The target is Prp, the ribosomal processing cysteine protease from Bacillota.

Target sequence: MIHVRVKRAGGMISRVTVSGHAGSAPKGEDLICSAVSALVQTFYFSLQRLLQLDVNADVRDGYLAVSIPAEIQAETEAKVALLANSMLVGLEEIDRSYPGFLKVSEE

Starting nanobody, numbered sequentially along the chain: QVQLQESGGGLVQAGGSLRLSCAVSGIIFSLYNMYWYRQAPGKQRELVAIISSIDIIVYADSAKGRFTISRDNTKNTVYLQMDNLKPEDTAVYYCNAHRLTLDYWGQGTQVTVSS

The predicted pose of the binder on its target:
Amino acid sequence: MIHVRVKRAGGMISRVTVSGHAGSAPKGEDLICSAVSALVQTFYFSLQRLLQLDVNADVRDGYLAVSIPAEIQAETEAKVALLANSMLVGLEEIDRSYPGFLKVSEE
Amino acid sequence: QVQLQESGGGLVQAGGSLRLSCAVSGIIFSLYNMYWYRQAPGKQRELVAIISSIDIIVYADSAKGRFTISRDNTKNTVYLQMDNLKPEDTAVYYCNAHRLTLDYWGQGTQVTVSS
């Protein structure tokens, strides 16, 4: 089971955590882990490269956490929200097509 | 405001059948993945079956070949048909609706299978 936890501050996503992806994943879960990782990493790199935000990532075996700066301009906040919602759309489509592999929750 | 209401539980002899229903209100039901879980006394809650919002179905190993999950989006209801029941199927059965970070649970219905 891959867990994606979303933390919000003031309605804005402040942290995304992916866990439960160990190197010895069951067959089929490897593919879902890769898809989830790609969505979350695309979000992280989009914030960093497209919006030039100072975004911190904590990467360990079977664990990825992305933290978003607390103070950003309103125009940039709207773009972050769009990118975050795009990631959530992708996660929802994975969960409906491959139920039982992914749990998205709020912390 | 959101309510999940299980029904159809009860006492049944081993080898018998039961059909559980879960009526859901307060959400756009067709957008939710629907789950059945169960919890026997002294055990952890375990997954029984999933039916996603696009009708992809998954069964736990203990349910395969004996249980059938289905949904009716016009009635906002998910079902669990349980056939060839065994004493080890005795548990409280819970309905769960999940979409992204939204997660709702029913209060459960007791299923008791006597030998």

Nothing was measured in the lab: every structure and effect here came from a prediction model.

The first variant was S52G. The binder's Ser52, in CDR2, hydrogen-bonded to the backbone of the target's Arg96 and lay against both Arg96 and Pro99. Introducing S52G was predicted to lower binding sharply. The model could no longer place the nanobody reliably. Glycine has no hydroxyl to offer and loosens the backbone, either of which could have unsettled the loop.

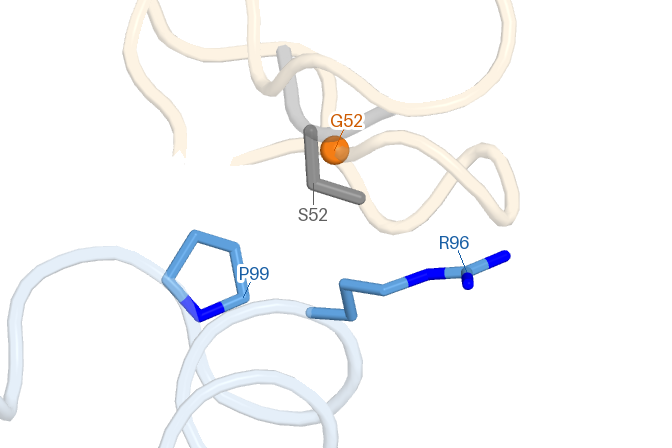
S52G beside the target's Arg96 and Pro99, with the old side chain in gray, the new one in orange and target residues in blue. The close-ups each come from a single predicted structure, whose polar contacts are dashed; only those that persist from model to model count as bonds in the text.

T101L changed a CDR3 threonine that rested on Ser105 and Glu106 in a target strand and hydrogen-bonded to Glu106. With this mutation, the binder was expected to bind less avidly. Leu101 kept both neighbors and reached the target's Val104, but the hydrogen bond was gone, and the binder's Arg99 no longer sat near the target's Arg96. The lost bond or leucine's greater length may have been the cost.

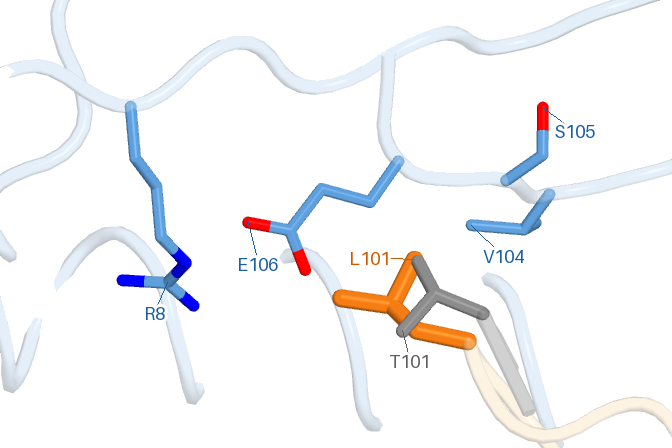
T101L with the target's Val104, Ser105 and Glu106.

N33S+I54G altered two loops at once. In CDR1, Asn33 hydrogen-bonded to the target's Asp95, while in CDR2, Ile54 leaned on Arg96 in the same target helix. The pair appeared highly unfavorable to predicted binding. No dependable complex emerged. Both mutations shortened side chains facing the helix, and this variant alone could not divide the blame.

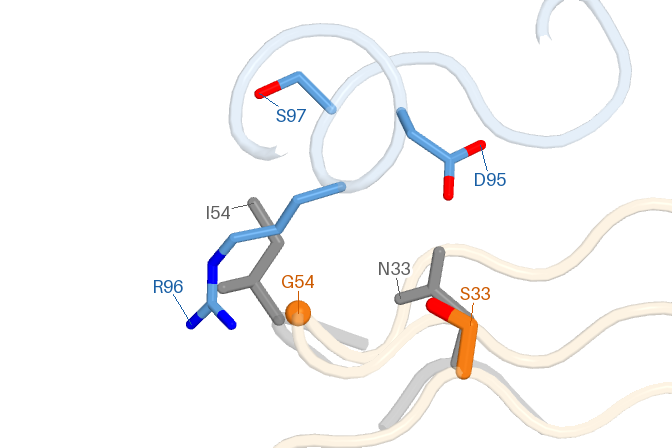
N33S+I54G with the target's Asp95, Arg96 and Ser97.

S53W replaced a CDR2 serine that hydrogen-bonded to the target's Arg96. Relative to the incumbent, still the starting design, it made a far poorer binder in the model. The binding mode became uncertain. Tryptophan can stack on arginine, but here it probably lacked room, and it gave up the serine's hydroxyl.

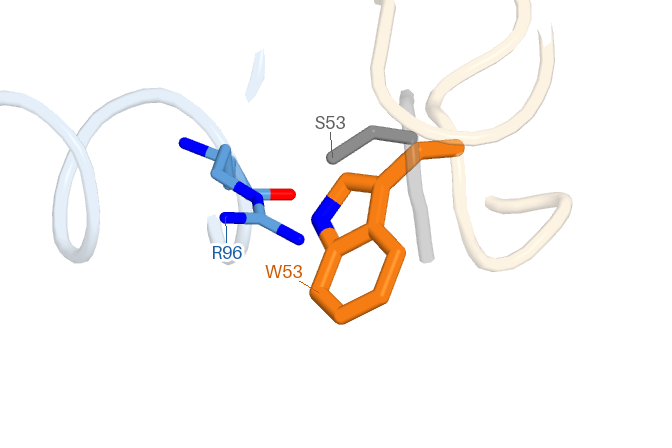
S53W beside the target's Arg96.

R99E reversed a charge in CDR3. The binder's Arg99 lay along the target's Glu92 and formed a salt bridge with it, though it also sat near the like-charged Arg96. Predicted affinity fell steeply. The model found no convincing placement, which suggested that relieving repulsion from Arg96 could not pay for swapping a salt bridge for two facing acids.

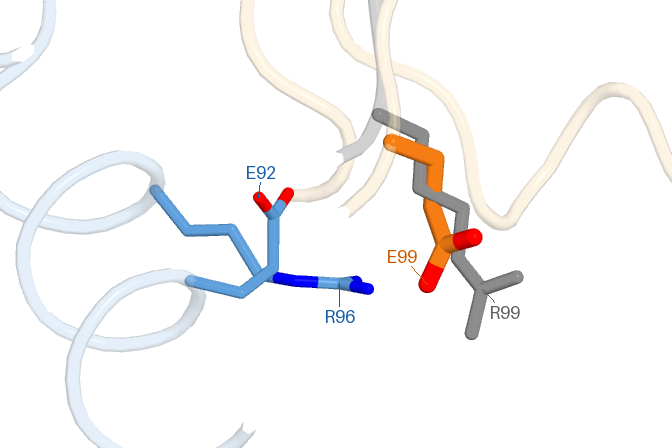
R99E with the target's Glu92 and Arg96.

H98T took out a CDR3 histidine that pressed against the target's Lys103 and hydrogen-bonded both to it and to the backbone of Val104. The mutation strengthened the modelled interaction, and this variant became the incumbent. Thr98 only grazed the target's Asp95 and Lys103, so the contacts did not explain the gain. Perhaps a smaller, branched residue suited the base of the loop.

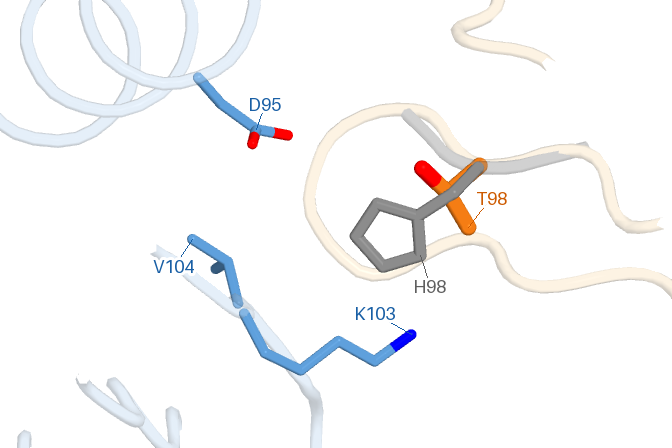
H98T with the target's Asp95, Lys103 and Val104.

I56T, made on that new background, changed a CDR2 isoleucine that covered the target's Ser97 and Pro99. Introducing it was predicted to lower binding. Thr56 still met Pro99 but no longer Ser97. A shorter, more polar side chain was probably a worse partner for the nonpolar proline ring.

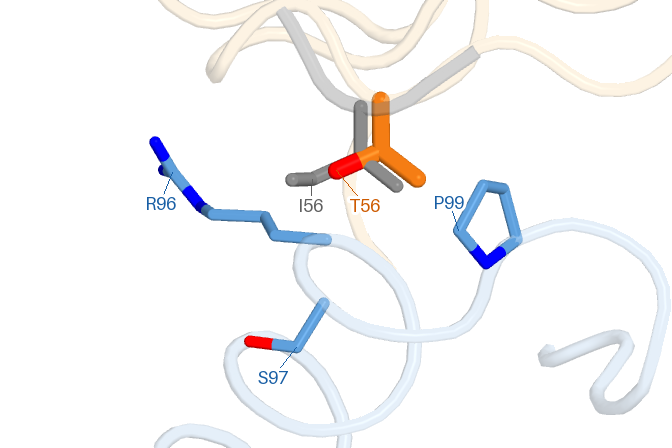
I56T with the target's Arg96, Ser97 and Pro99.

L100H replaced a CDR3 leucine that sat against the target's Leu88 and Glu92. With histidine there, the binder was expected to hold the target less tightly. His100 stayed against Glu92 and gained a hydrogen bond to it, but lost Leu88. The new bond apparently did not cover the cost of fitting a polar ring into this spot.

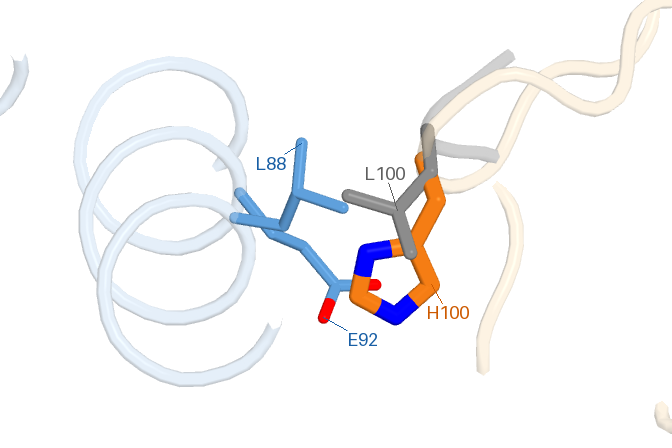
L100H with the target's Leu88 and Glu92.

N33S then appeared on its own, at the asparagine that hydrogen-bonded to the target's Asp95. Placed in the incumbent, it seemed strongly unfavorable to computed binding. The complex could not be modelled with confidence. Serine can donate a hydrogen bond but was probably too short to make this one. N33S could therefore have accounted for the earlier N33S+I54G result, leaving the effect of I54G unknown.

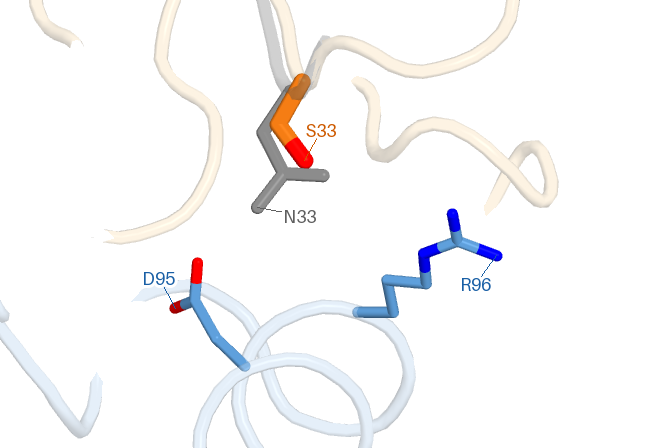
N33S with the target's Asp95 and Arg96.

N33R put a long, positive side chain at the same position, opposite the target's Asp95. Relative to the incumbent, it made a much poorer predicted binder. Again there was no reliable docking. A salt bridge looked possible on paper, but arginine may have overshot and crowded the site near the target's Arg96. Together, the substitutions suggested that asparagine's particular length mattered.

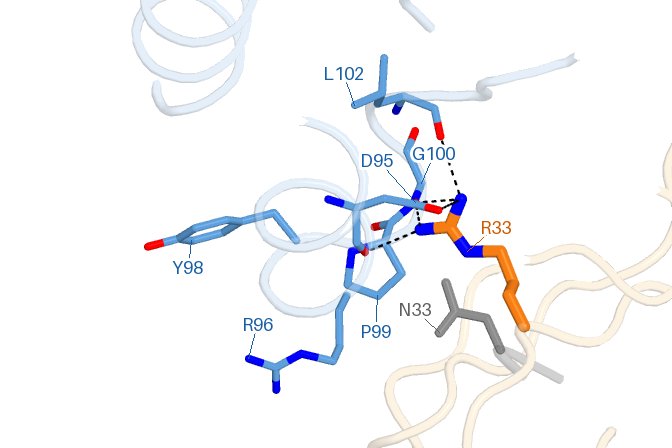
N33R with nearby target residues, including Asp95, Arg96 and Pro99.

S53R+L100G paired changes in CDR2 and CDR3. In this incumbent, Ser53 only brushed the target's Arg96, while Leu100 still rested on Leu88 and Glu92. Modelled affinity dropped a long way, and the nanobody had no well-defined position. A bulky positive residue next to Arg96 was a plausible cause, though the two mutations were not separated.

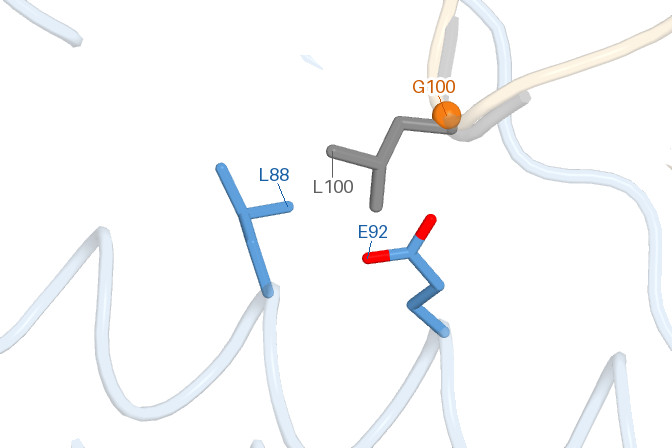
L100G near the target's Leu88 and Glu92, with the variant laid onto the earlier design's pose.

L100G+T101V changed neighbors in CDR3: the leucine against the target's Leu88 and Glu92, and the threonine that lay on Ser105 and hydrogen-bonded to Glu106. The pair strengthened the predicted interaction, and both were carried forward. Gly100 made only glancing contact with Glu92 and Val104, while Val101 lay across Val104, Ser105 and Glu106. Valine is about the size of threonine, and glycine may have let the loop settle against the strand, but neither could be credited alone. Evidently the hydrogen bond to Glu106 was dispensable here, and suspicion for the previous variant shifted toward S53R.

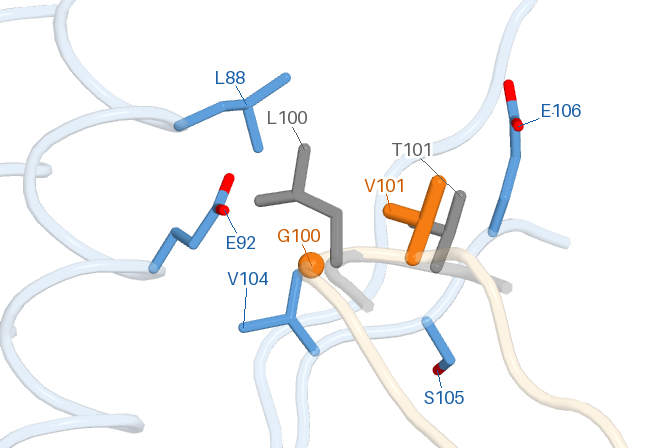
L100G+T101V with the target's Leu88, Glu92, Val104, Ser105 and Glu106.

V58G removed a side chain at the end of CDR2 that, in the new incumbent, only skimmed the target's Pro99. Introducing it was predicted to lower binding drastically. No trustworthy complex remained. So light a contact hardly explained the loss, but valine favors strand structure and may have been holding CDR2 in shape.

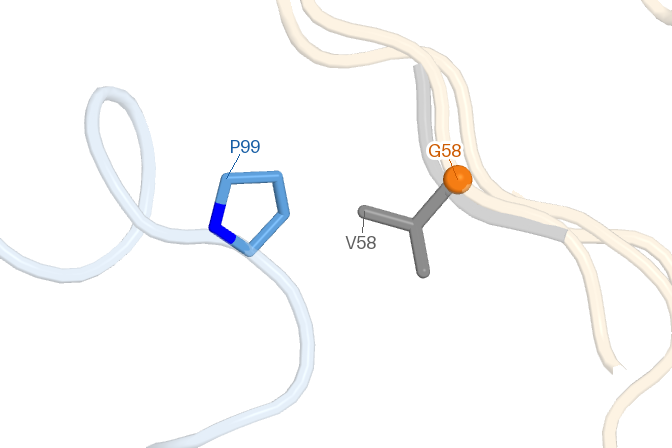
V58G near the target's Pro99, with the variant laid onto the earlier design's pose.

I50S changed an isoleucine at the other end of CDR2 that was nestled against the target's Pro99. With serine there, the binder was expected to bind far less avidly. Its placement became unreliable. Ile50, Ile56 and Val58 seemed to form a hydrophobic cradle for this loop proline, and a small polar residue would have left a gap in it.

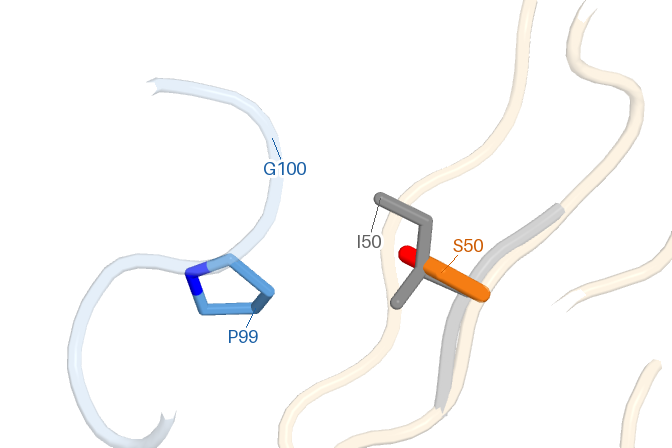
I50S near the target's Pro99 and Gly100, with the variant laid onto the earlier design's pose.

L31D replaced a CDR1 leucine that had no consistent contact with the target. The mutation appeared favorable to predicted binding and joined the incumbent. Asp31 made only marginal contact with the target's Arg96, with no salt bridge. Longer-range attraction to that arginine could have helped, as could the removal of an unused hydrophobic side chain.

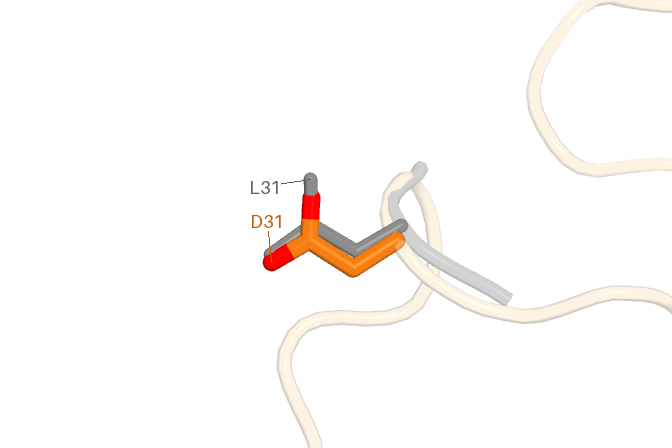
L31D, with no target residue close enough to be drawn.

V101W enlarged the CDR3 valine that now rested on the target's Ser105 and Glu106. Relative to the incumbent, it made a far poorer binder in the model. Trp101 kept those contacts and reached the target's Leu88, but across the interface the binder's Val58 came away from Pro99. The large ring may have shifted the whole nanobody. Along with T101L, this pointed to a preference for compact side chains here.

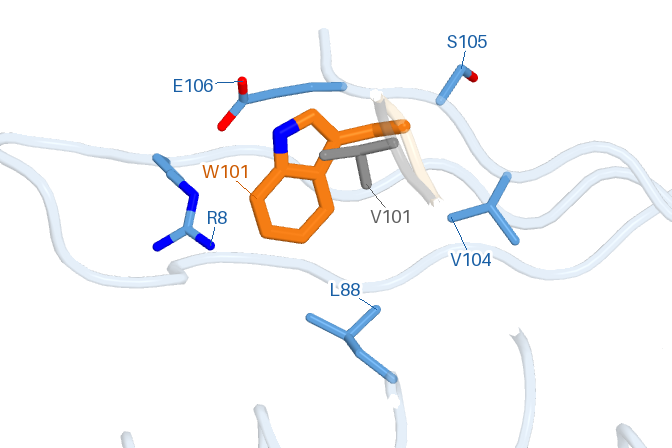
V101W with the target's Leu88, Val104, Ser105 and Glu106.

I50R+G100P changed the isoleucine against the target's Pro99 and the glycine that lightly touched Glu92 and Val104. Computed affinity fell heavily, and the model settled on no clear binding mode. Arginine would have pushed a charge into the hydrophobic cradle, and proline would have restricted the CDR3 backbone. Either might have been enough.

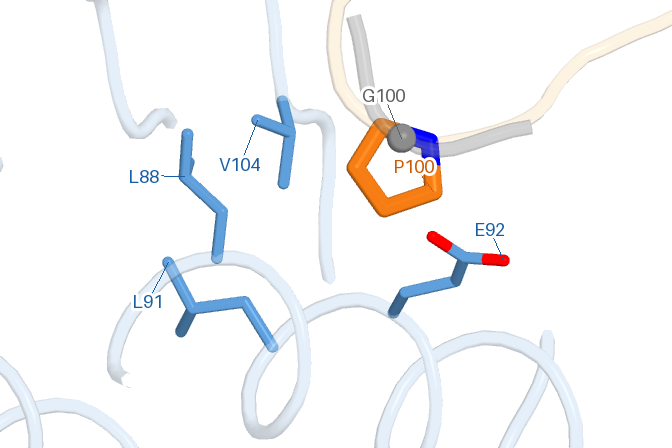
G100P near the target's Leu88, Leu91, Glu92 and Val104, with the variant laid onto the earlier design's pose.

D103L replaced the binder's Asp103, in CDR3, which formed a salt bridge with the target's Lys103. The mutation greatly weakened the modelled interaction. Leu103 found no lasting contact with the target. The likeliest reason was the lost charge pair, for which a hydrophobic side chain offered no substitute.

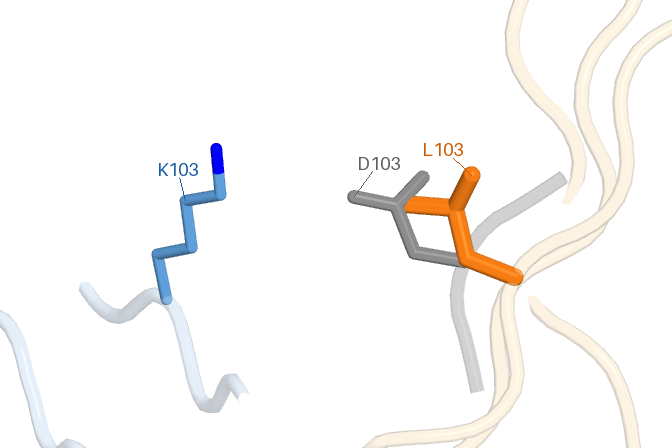
D103L beside the target's Lys103.

S53T+R99H changed the serine that hydrogen-bonded to the target's Arg96 in this incumbent and the arginine that formed a salt bridge with Glu92. Introducing both was predicted to lower binding severely. The docking was again uncertain. Histidine is shorter than arginine and mostly neutral, so it probably could not sustain the bridge, while threonine's extra methyl may have crowded Arg96. Their separate effects remained unknown.

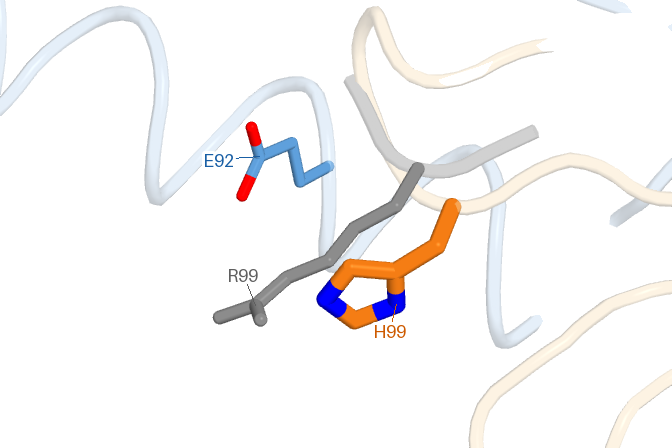
R99H beside the target's Glu92.

The best design overall carried L31D+H98T+L100G+T101V. It was predicted to bind far better than the starting nanobody, with a confidently modelled interface.

Final sequence: QVQLQESGGGLVQAGGSLRLSCAVSGIIFSDYNMYWYRQAPGKQRELVAIISSIDIIVYADSAKGRFTISRDNTKNTVYLQMDNLKPEDTAVYYCNATRGVLDYWGQGTQVTVSS

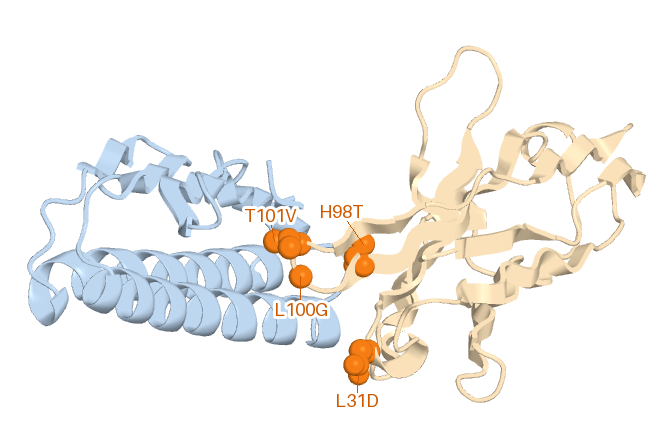
The final complex, with the target in pale blue, the binder in pale orange and the side chains that differ from the start as orange spheres.

The predictions favored a binder that met the target's helix with closely fitted polar groups: Asn33 for Asp95, Arg99 for Glu92, and small serines at positions 52 and 53 for Arg96. Ile54 also lay against Arg96, though it was never changed alone, and an acidic residue at binder position 31 was preferred to leucine. The target's Pro99 called for hydrophobic cover from Ile50, Ile56 and Val58.

Along the target's strand, the predictions favored Asp103 opposite Lys103, threonine over histidine at binder position 98, and a compact Val101 paired with Gly100. They disfavored breaking either salt bridge, resizing Asn33, stripping Ser52 to glycine, shrinking the side chains around Pro99, and adding bulk at positions 53 or 101. Extra contact was no guarantee of better predicted binding, and the CDR3 changes that helped kept side chains small while preserving the charge pairs.